# Tuning a nanobody against a bacterial T9SS C-terminal target domain-containing protein

The surface this nanobody covers is made mostly of β-strands, with a few loop residues among them. It offers a mixture of small hydrophobic side chains, charged groups and exposed backbone, and belongs to a bacterial T9SS C-terminal target domain-containing protein. The sequence shown may be just one domain.

Target: MASVSPNPFNPTAMISYDLPEAADVKLTVYNVAGAEVAQLVNGRRDAGSHVVAFDGSHLASGVYLYKLQAGNLTFTEKMILLK

Starting nanobody: QVQLVESGGGLVQAGGSLRLSCAASGFTTGIYNAYWYRQAPGKEREWVAAILATRDITRYADSVKGRFTISRDNAKNTVYLQMNSLKPEDTAVYYCNVDERISPRGIDDYWGQGTQVTVSA

Structure prediction before any mutation:
């Protein structure tokens, strides 16, 4: 499970996610055209509560998608950058 | 090679204070975002605080708001966690997690080995 705070954000959001067990985690941000704009996590994480920052200061206002991959699980959700 | 060394842990009475340090070396582009986590015996690791490269914005877990302050000294490549009004439930190993930006879109991150904080009643 994952969430974004604040949403909308300007220009930095915190993405929180909980892992029920240790996993290899990949967390990637895409624009609405499907292009990758950032990779925020790519590595092993222990079980527990985690947070990673996303800095949108160099991006245009708009809708972005974050995709969390943890083991076999995939979670995708939108977040809104309003500068 | 990149190294993170935490220090400043110890034994303190409830209500006391400690300041943790996380000294970074071997980074090419310097510290980007930095985070503190903690793990109490028998519990899962939990996020505590973050300081962001953008304008040194800080964020805290609800359990530590108003008591803990994260800061950084760019000249020393060091991140700090000032812990005030300590409670027995703050007893844990504290870990720093530090990002390094390796490309316009890419980040590597690193973990320290941890420093023990014990708060006695």
């Amino acid at each position: 499970m994952a969430s974004v705070s604040p949403n909308p954000f300007n220009p930095t959001a915190m993405i929180s996610y909980d892992l029920p067990e240790a996993a290899d985690v990949k967390l990637t941000v895409y624009n609405v055209a499907g292009a990758e704009v950032a990779q925020l996590v790519n590595g092993r994480r222990d079980a527990g509560s985690h947070v990673v920052a996303f800095d949108g200061s160099h991006l245009a206002s708009g809708v972005y998608l974050y995709k969390l991959q943890a083991g076999n699980l995939t979670f995708t959700e939108k977040m809104i950058l309003l500068k | 090679q990149v190294q993170l060394v935490e220090s400043g842990g110890g034994l303190v009475q409830a209500g006391g204070s400690l300041r943790l340090s996380c000294a970074a070396s071997g980074f090419t582009t310097g510290i980007y975002n930095a985070y503190w986590y903690r793990q109490a015996p028998g519990k899962e690791r939990e996020w505590v605080a973050a300081i962001l490269a953008t304008r040194d914005i800080t964020r805290y877990a609800d359990s530590v708001k108003g008591r803990f302050t994260i800061s950084r000294d760019n000249a020393k490549n060091t991140v700090y966690l000032q812990m005030n009004s300590l409670k027995p439930e703050d007893t844990a190993v504290y870990y720093c997690n530090v990002d390094e930006r390796i490309s316009p879109r890419g980040i590597d991150d690193y973990w320290g080995q941890g420093t023990q904080v014990t708060v006695s009643a």

Residues are numbered sequentially along each chain, not by an antibody scheme. All structures and outcomes here are computed predictions about the interface, not measurements. Each trial makes one or more substitutions in the template, the best design so far, and is compared with it.

## Trial 1: D109W

What happens when the binder's D109, in CDR3, becomes tryptophan?

Result: Predicted affinity decreases sharply, and the template stays. D109 forms a salt bridge with target R45, which a bulky, neutral indole cannot reproduce. The variant has no reliable modelled pose, so its contacts are unknown, but the lost charge pair and added bulk are both plausible causes.

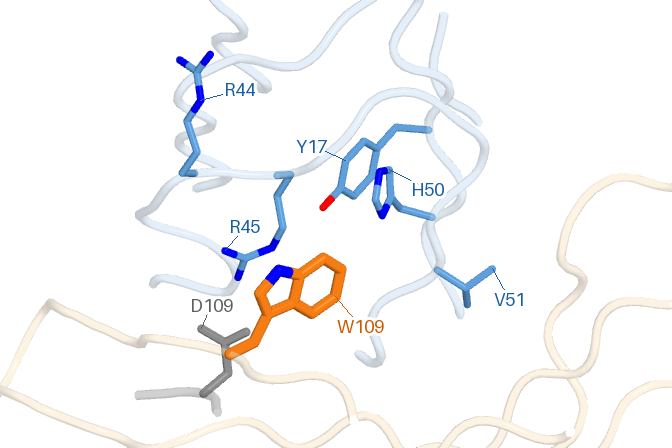
D109W near target R44, R45 and H50, with the old side chain in gray, the new one in orange and target residues in blue. Throughout, dashed lines are the polar contacts of just the one model drawn; the text goes by what most predictions agree on, which may be fewer bonds.

## Trial 2: Y35F

What is the effect of exchanging Y35, in the binder's CDR1, for phenylalanine?

Result: The substitution is expected to reduce affinity greatly and is dropped. Y35 rests against target V52 and hydrogen-bonds to the backbone of target A53. The variant cannot be placed with confidence. Since phenylalanine keeps the ring and lacks only the hydroxyl, that hydrogen bond is probably important.

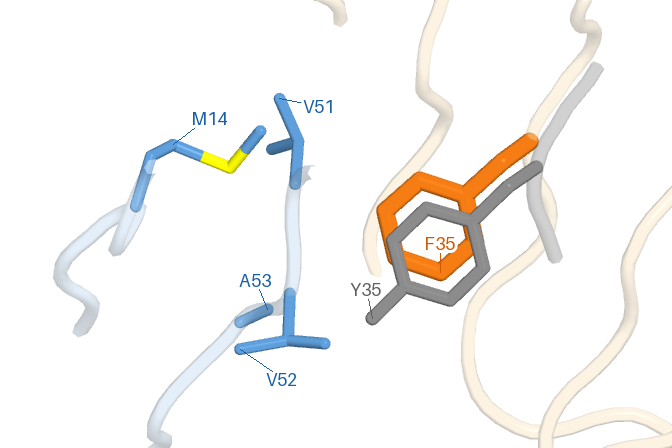
Y35F with target M14, V51, V52 and A53.

## Trial 3: L52F

How does the binder respond to phenylalanine in place of L52, in CDR2?

Result: This is predicted to diminish binding, so leucine remains. L52 nestles against target T12, M14 and A53, a largely nonpolar patch. Phenylalanine is also hydrophobic, but its larger, rigid ring may not fit the same space. The variant's pose is too uncertain to confirm this.

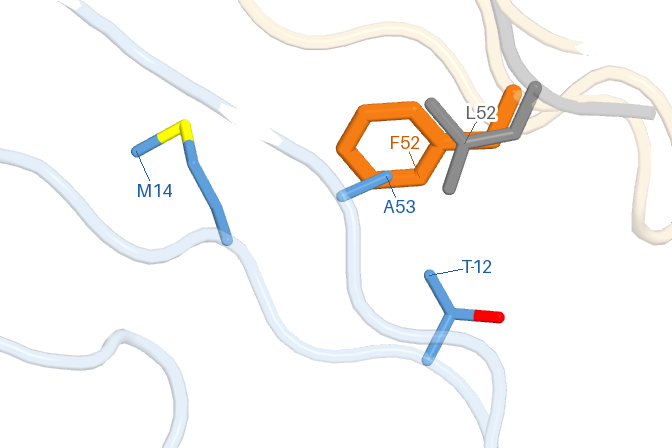
L52F with target T12, M14 and A53.

## Trial 4: Y32R

What follows when arginine replaces the binder's Y32, in CDR1?

Result: The change is computed to be strongly unfavorable and is not kept. Y32 only grazes target D55. An arginine might seem a natural partner for that aspartate, yet no dependable pose emerges. So faint a contact does not explain the loss; the tyrosine may help shape its own loop.

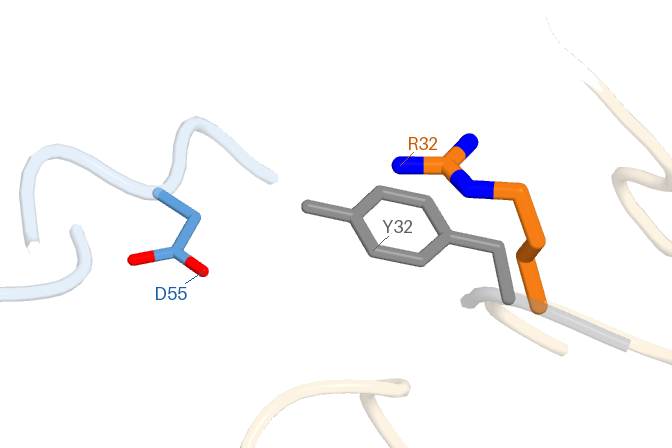
Y32R with target D55.

## Trial 5: Y35S

How does serine fare at the binder's position 35, in CDR1?

Result: Predicted affinity falls steeply, and Y35 is retained. The variant's placement is unreliable. Serine has a hydroxyl, but is probably too short to reach the backbone of target A53, and it has no ring to lay against target V52. Together with Y35F, this suggests that neither a ring nor a hydroxyl suffices alone.

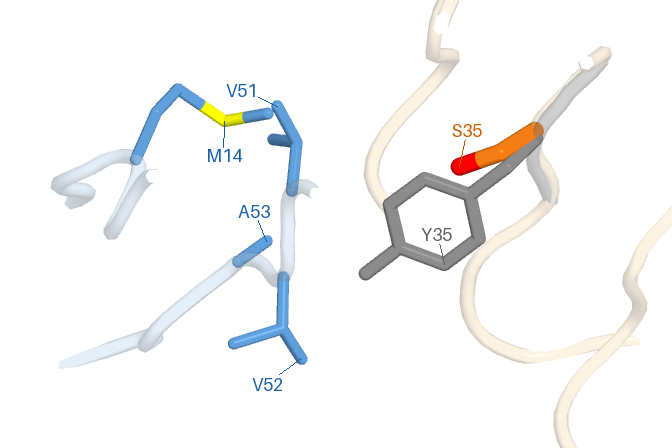
Y35S, laid onto the earlier design's pose, with target M14, V51, V52 and A53.

## Trial 6: R105L

What does leucine do in place of the binder's R105, in CDR3?

Result: It is expected to enhance affinity, and the variant becomes the template. R105 hydrogen-bonds to the backbone of target E36, lies against target V37 and makes a backbone-to-backbone hydrogen bond with target Q39. Leucine gives up the E36 bond and keeps the other two contacts. A compact nonpolar side chain probably suits the valine better than a long charged one, which is costly to strip of water.

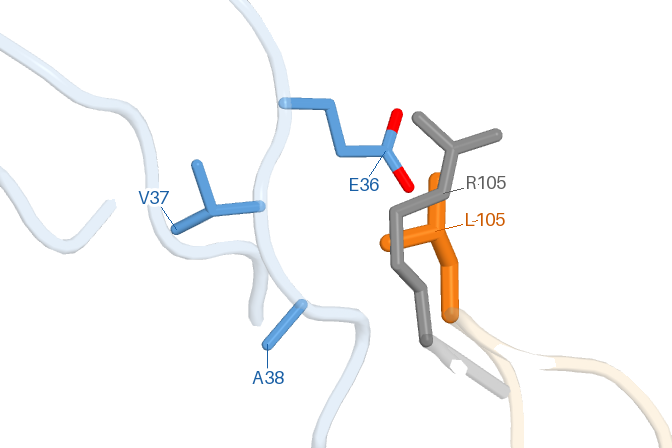
R105L with target E36, V37 and A38.

## Trial 7: I107V

What comes of shortening the binder's I107, in CDR3, to valine?

Result: Predicted affinity increases, so V107 joins L105 in the template. Both isoleucine and valine make only glancing contact with target Q39 and L40, so the contacts do not account for the gain. One possibility is that having one carbon fewer lets the loop settle more comfortably.

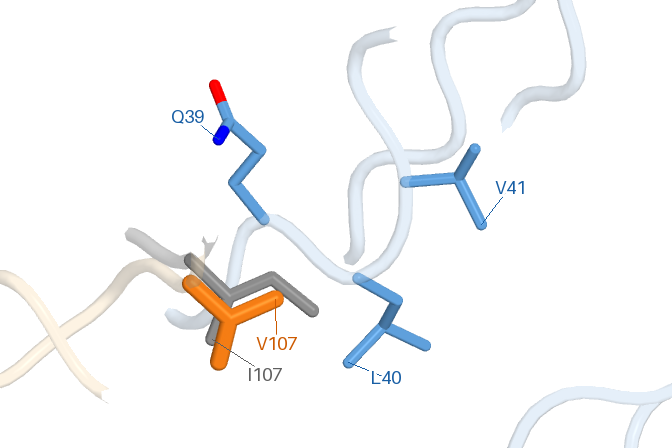
I107V with target Q39, L40 and V41.

## Trial 8: I57E, I102P and G106T

How does the binder fare with I57E in CDR2 plus I102P and G106T in CDR3?

Result: The combination is predicted to boost binding, and all three substitutions are carried forward. E57 brushes target T12, whereas I57 had no stable contact. Position 102 has none before or after, and position 106 stays in light contact with target Q39.

The clearer changes lie elsewhere. Binder V107 now sits against target Q39 and V41, while binder L52 loses its contact with target T12 and binder L105 its backbone bond to target Q39. Adding proline and removing glycine both restrict a backbone, so CDR3 may be held in a better shape, but no single substitution can be credited.

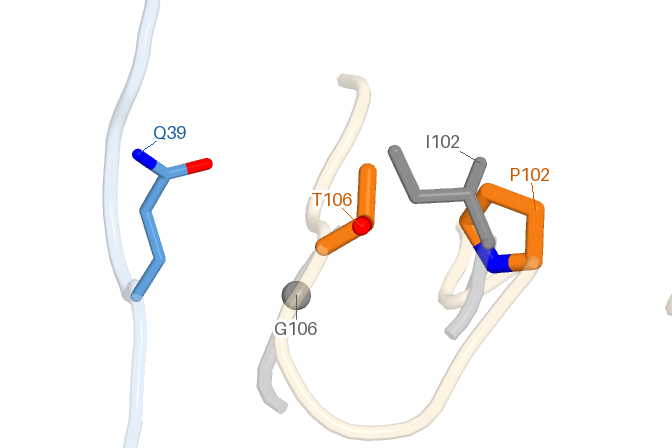
G106T and I102P with target Q39.

## Trial 9: R55G

What happens if the binder's R55, in CDR2, is cut back to glycine?

Result: Predicted affinity is essentially unchanged, and the template keeps R55. Neither residue has a lasting contact with the target, which may be why losing a long, charged side chain matters so little.

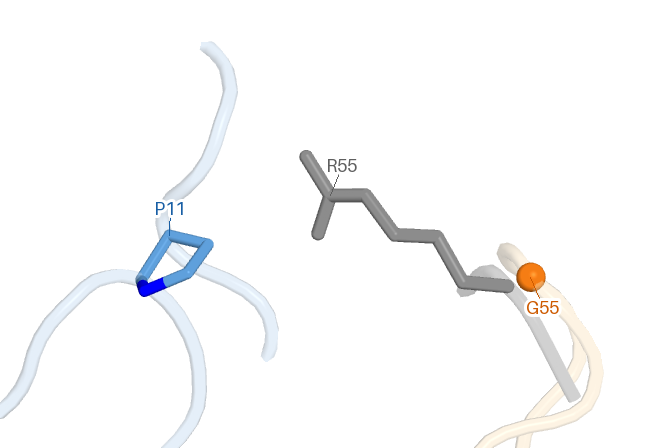
R55G with target P11.

## Trial 10: E57Y, R59E and R101K

What is the joint effect on the binder of E57Y and R59E in CDR2 and R101K in CDR3?

Result: Together they are expected to reduce affinity severely, and none is adopted. In the template, E57 skims target T12, R59 leans on target M14 and R101 hydrogen-bonds to the backbone of target Q39. The variant yields no trustworthy pose. Glutamate reverses the charge at 59, lysine has less hydrogen-bonding reach than arginine, and tyrosine adds bulk at 57. Any of these could be responsible.

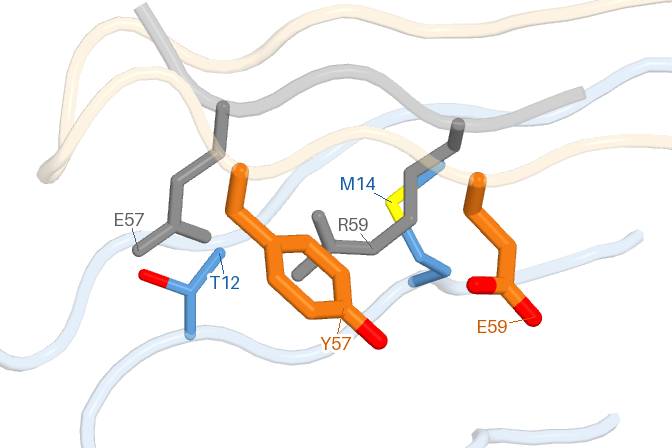
R59E and E57Y with target T12 and M14.

## Trial 11: V107I

With CDR3 now altered around it, how does isoleucine do at the binder's position 107?

Result: The substitution is computed to be unfavorable, so valine stays. Both side chains lie against target Q39, L40 and V41, and the contacts again leave the difference unexplained. Valine has now come out ahead in two versions of the loop, which suggests limited room here.

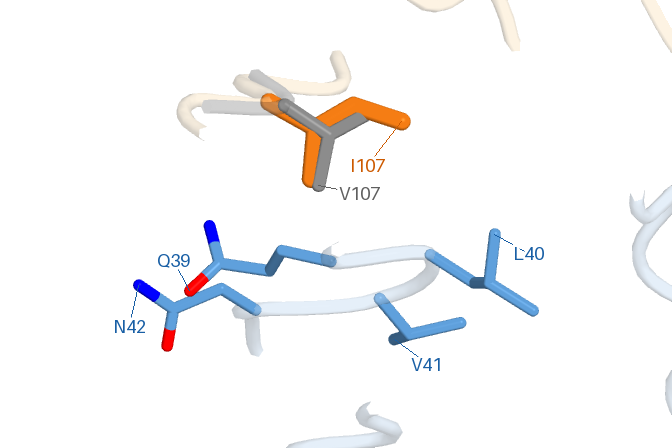
V107I with target Q39, L40, V41 and N42.

## Trial 12: T28I, A53S and D108L

What results from combining the binder substitutions T28I in CDR1, A53S in CDR2 and D108L in CDR3?

Result: The set is computed to be about neutral and is left out. None of these positions holds a stable target contact before or after. Elsewhere, binder R45 gains packing against target D46, and binder P104 and V107 gain backbone hydrogen bonds to target Q39. Extra contacts in a model evidently need not raise predicted affinity.

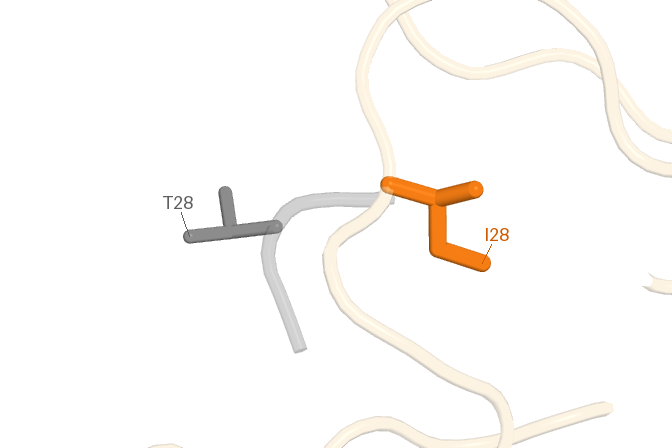
T28I, with no target residue close enough to be drawn.

## Trial 13: A53S

What does A53S, in the binder's CDR2, do by itself?

Result: It is expected to leave affinity much the same, and the template is unchanged. Neither alanine nor serine engages the target steadily, so the added hydroxyl appears to find no partner there.

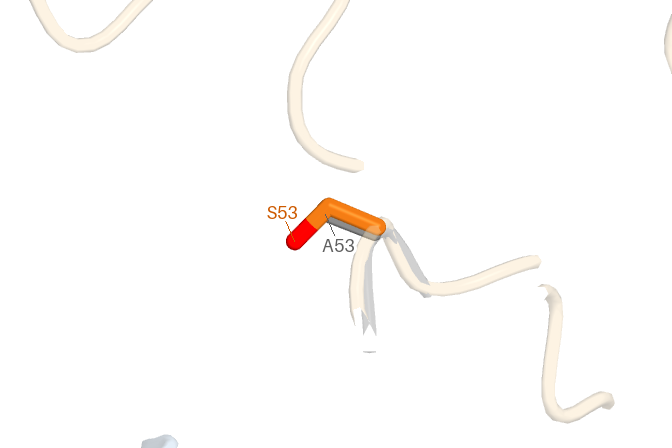
A53S, with no target residue close enough to be drawn.

## Trial 14: D108L

And what does D108L, in the binder's CDR3, do alone?

Result: Predicted binding holds about level, so D108 remains. Neither side chain makes lasting contact with the target. Two indirect gains from trial 12 recur, binder R45 against target D46 and the backbone bond from binder P104 to target Q39, so D108L suffices to produce them. Unlike its neighbor D109, this aspartate seems dispensable.

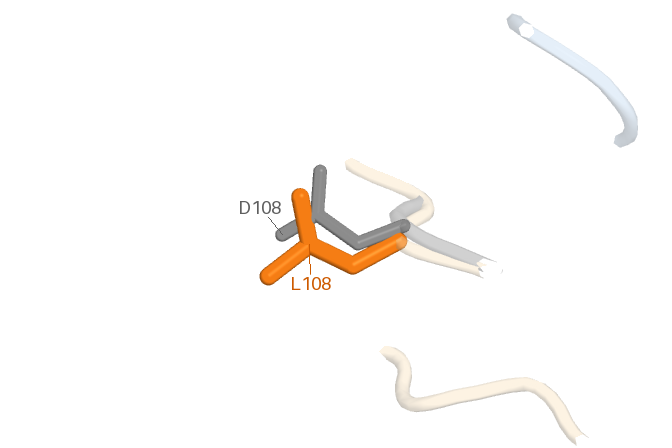
D108L, with no target residue close enough to be drawn.

## Trial 15: Y35W

How does tryptophan compare with tyrosine at the binder's position 35, in CDR1?

Result: It is predicted to diminish binding drastically and is discarded. No convincing pose is found. Tryptophan is aromatic and can donate a hydrogen bond, but it is wider and its donor sits elsewhere. All three replacements suggest that tyrosine's particular geometry is needed to cover target V52 while reaching the backbone of target A53.

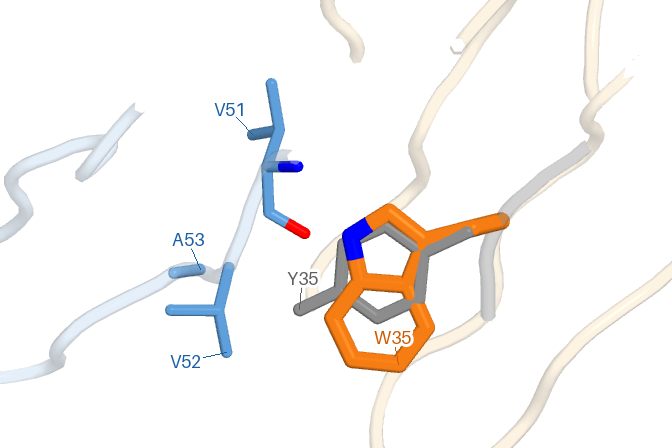
Y35W, laid onto the earlier design's pose, with target V51, V52 and A53.

## Trial 16: L105Y

What happens when tyrosine replaces the binder's L105, in CDR3?

Result: Predicted affinity decreases, and leucine is kept. L105 lies against target V37 and A38, while tyrosine contacts target E36 and V37, giving up A38. Arginine also reached E36 and also fared worse than leucine, so this spot seems to prefer a compact aliphatic side chain to a longer, polar-tipped one.

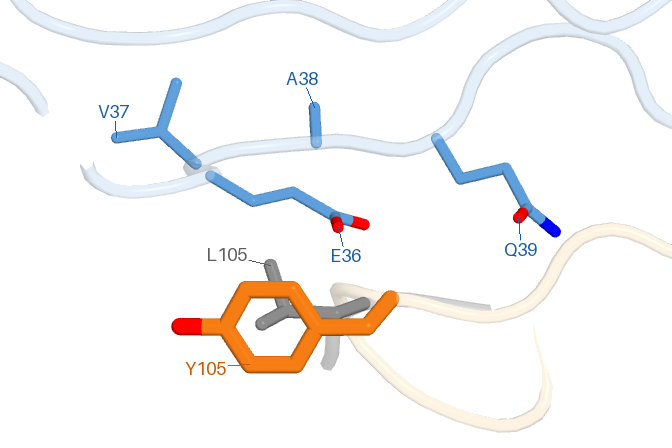
L105Y with target E36, V37, A38 and Q39.

## What the target wants

The best design is the template from trial 8, carrying I57E, I102P, R105L, G106T and I107V. Its predicted affinity is far higher than that of the start, and its interface is modelled with confidence.

Final nanobody: QVQLVESGGGLVQAGGSLRLSCAASGFTTGIYNAYWYRQAPGKEREWVAAILATRDETRYADSVKGRFTISRDNAKNTVYLQMNSLKPEDTAVYYCNVDERPSPLTVDDYWGQGTQVTVSA

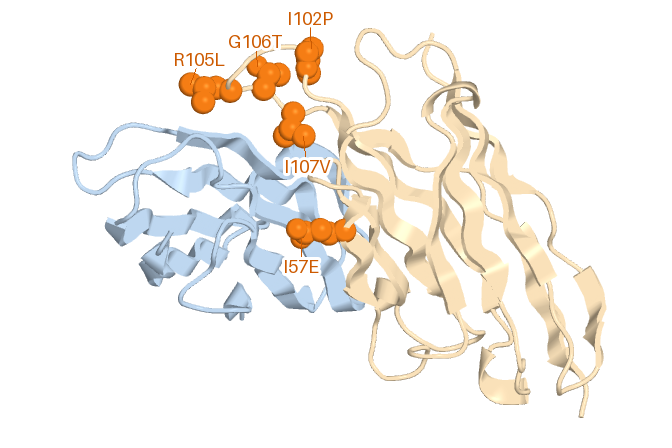
The whole final complex, with the target in pale blue, the binder in pale orange and side chains that differ from the start as orange spheres.

The predictions favor tyrosine at binder position 35, against target V52 and the A53 backbone, and aspartate at 109, paired with target R45. They favor modestly sized aliphatic side chains on the nonpolar patches: binder L52 on target M14 and A53, L105 on target V37 and A38, and V107 on target Q39, L40 and V41. Binder E57, P102 and T106 are supported only as a group, while the substitutions tried at 28, 53, 55 and 108 make little difference.

The framework also carries much of the modelled interface, though no trial varies it. Binder Y37 meets target H50 and V51, and binder E44 meets target A47 and G48. Binder R45 forms a salt bridge with target D46 and, like binder W47, bonds backbone to backbone with target S49, while binder W111 rests on target R45. Also untested is the hydrogen bond from binder T54 to target D55.

The predictions argue against phenylalanine, serine or tryptophan at binder position 35, arginine at 32, tryptophan at 109, and changing 57, 59 and 101 together as tried. They also disfavor extra bulk at 52, 105 and 107, where a close fit appears to count for more than size.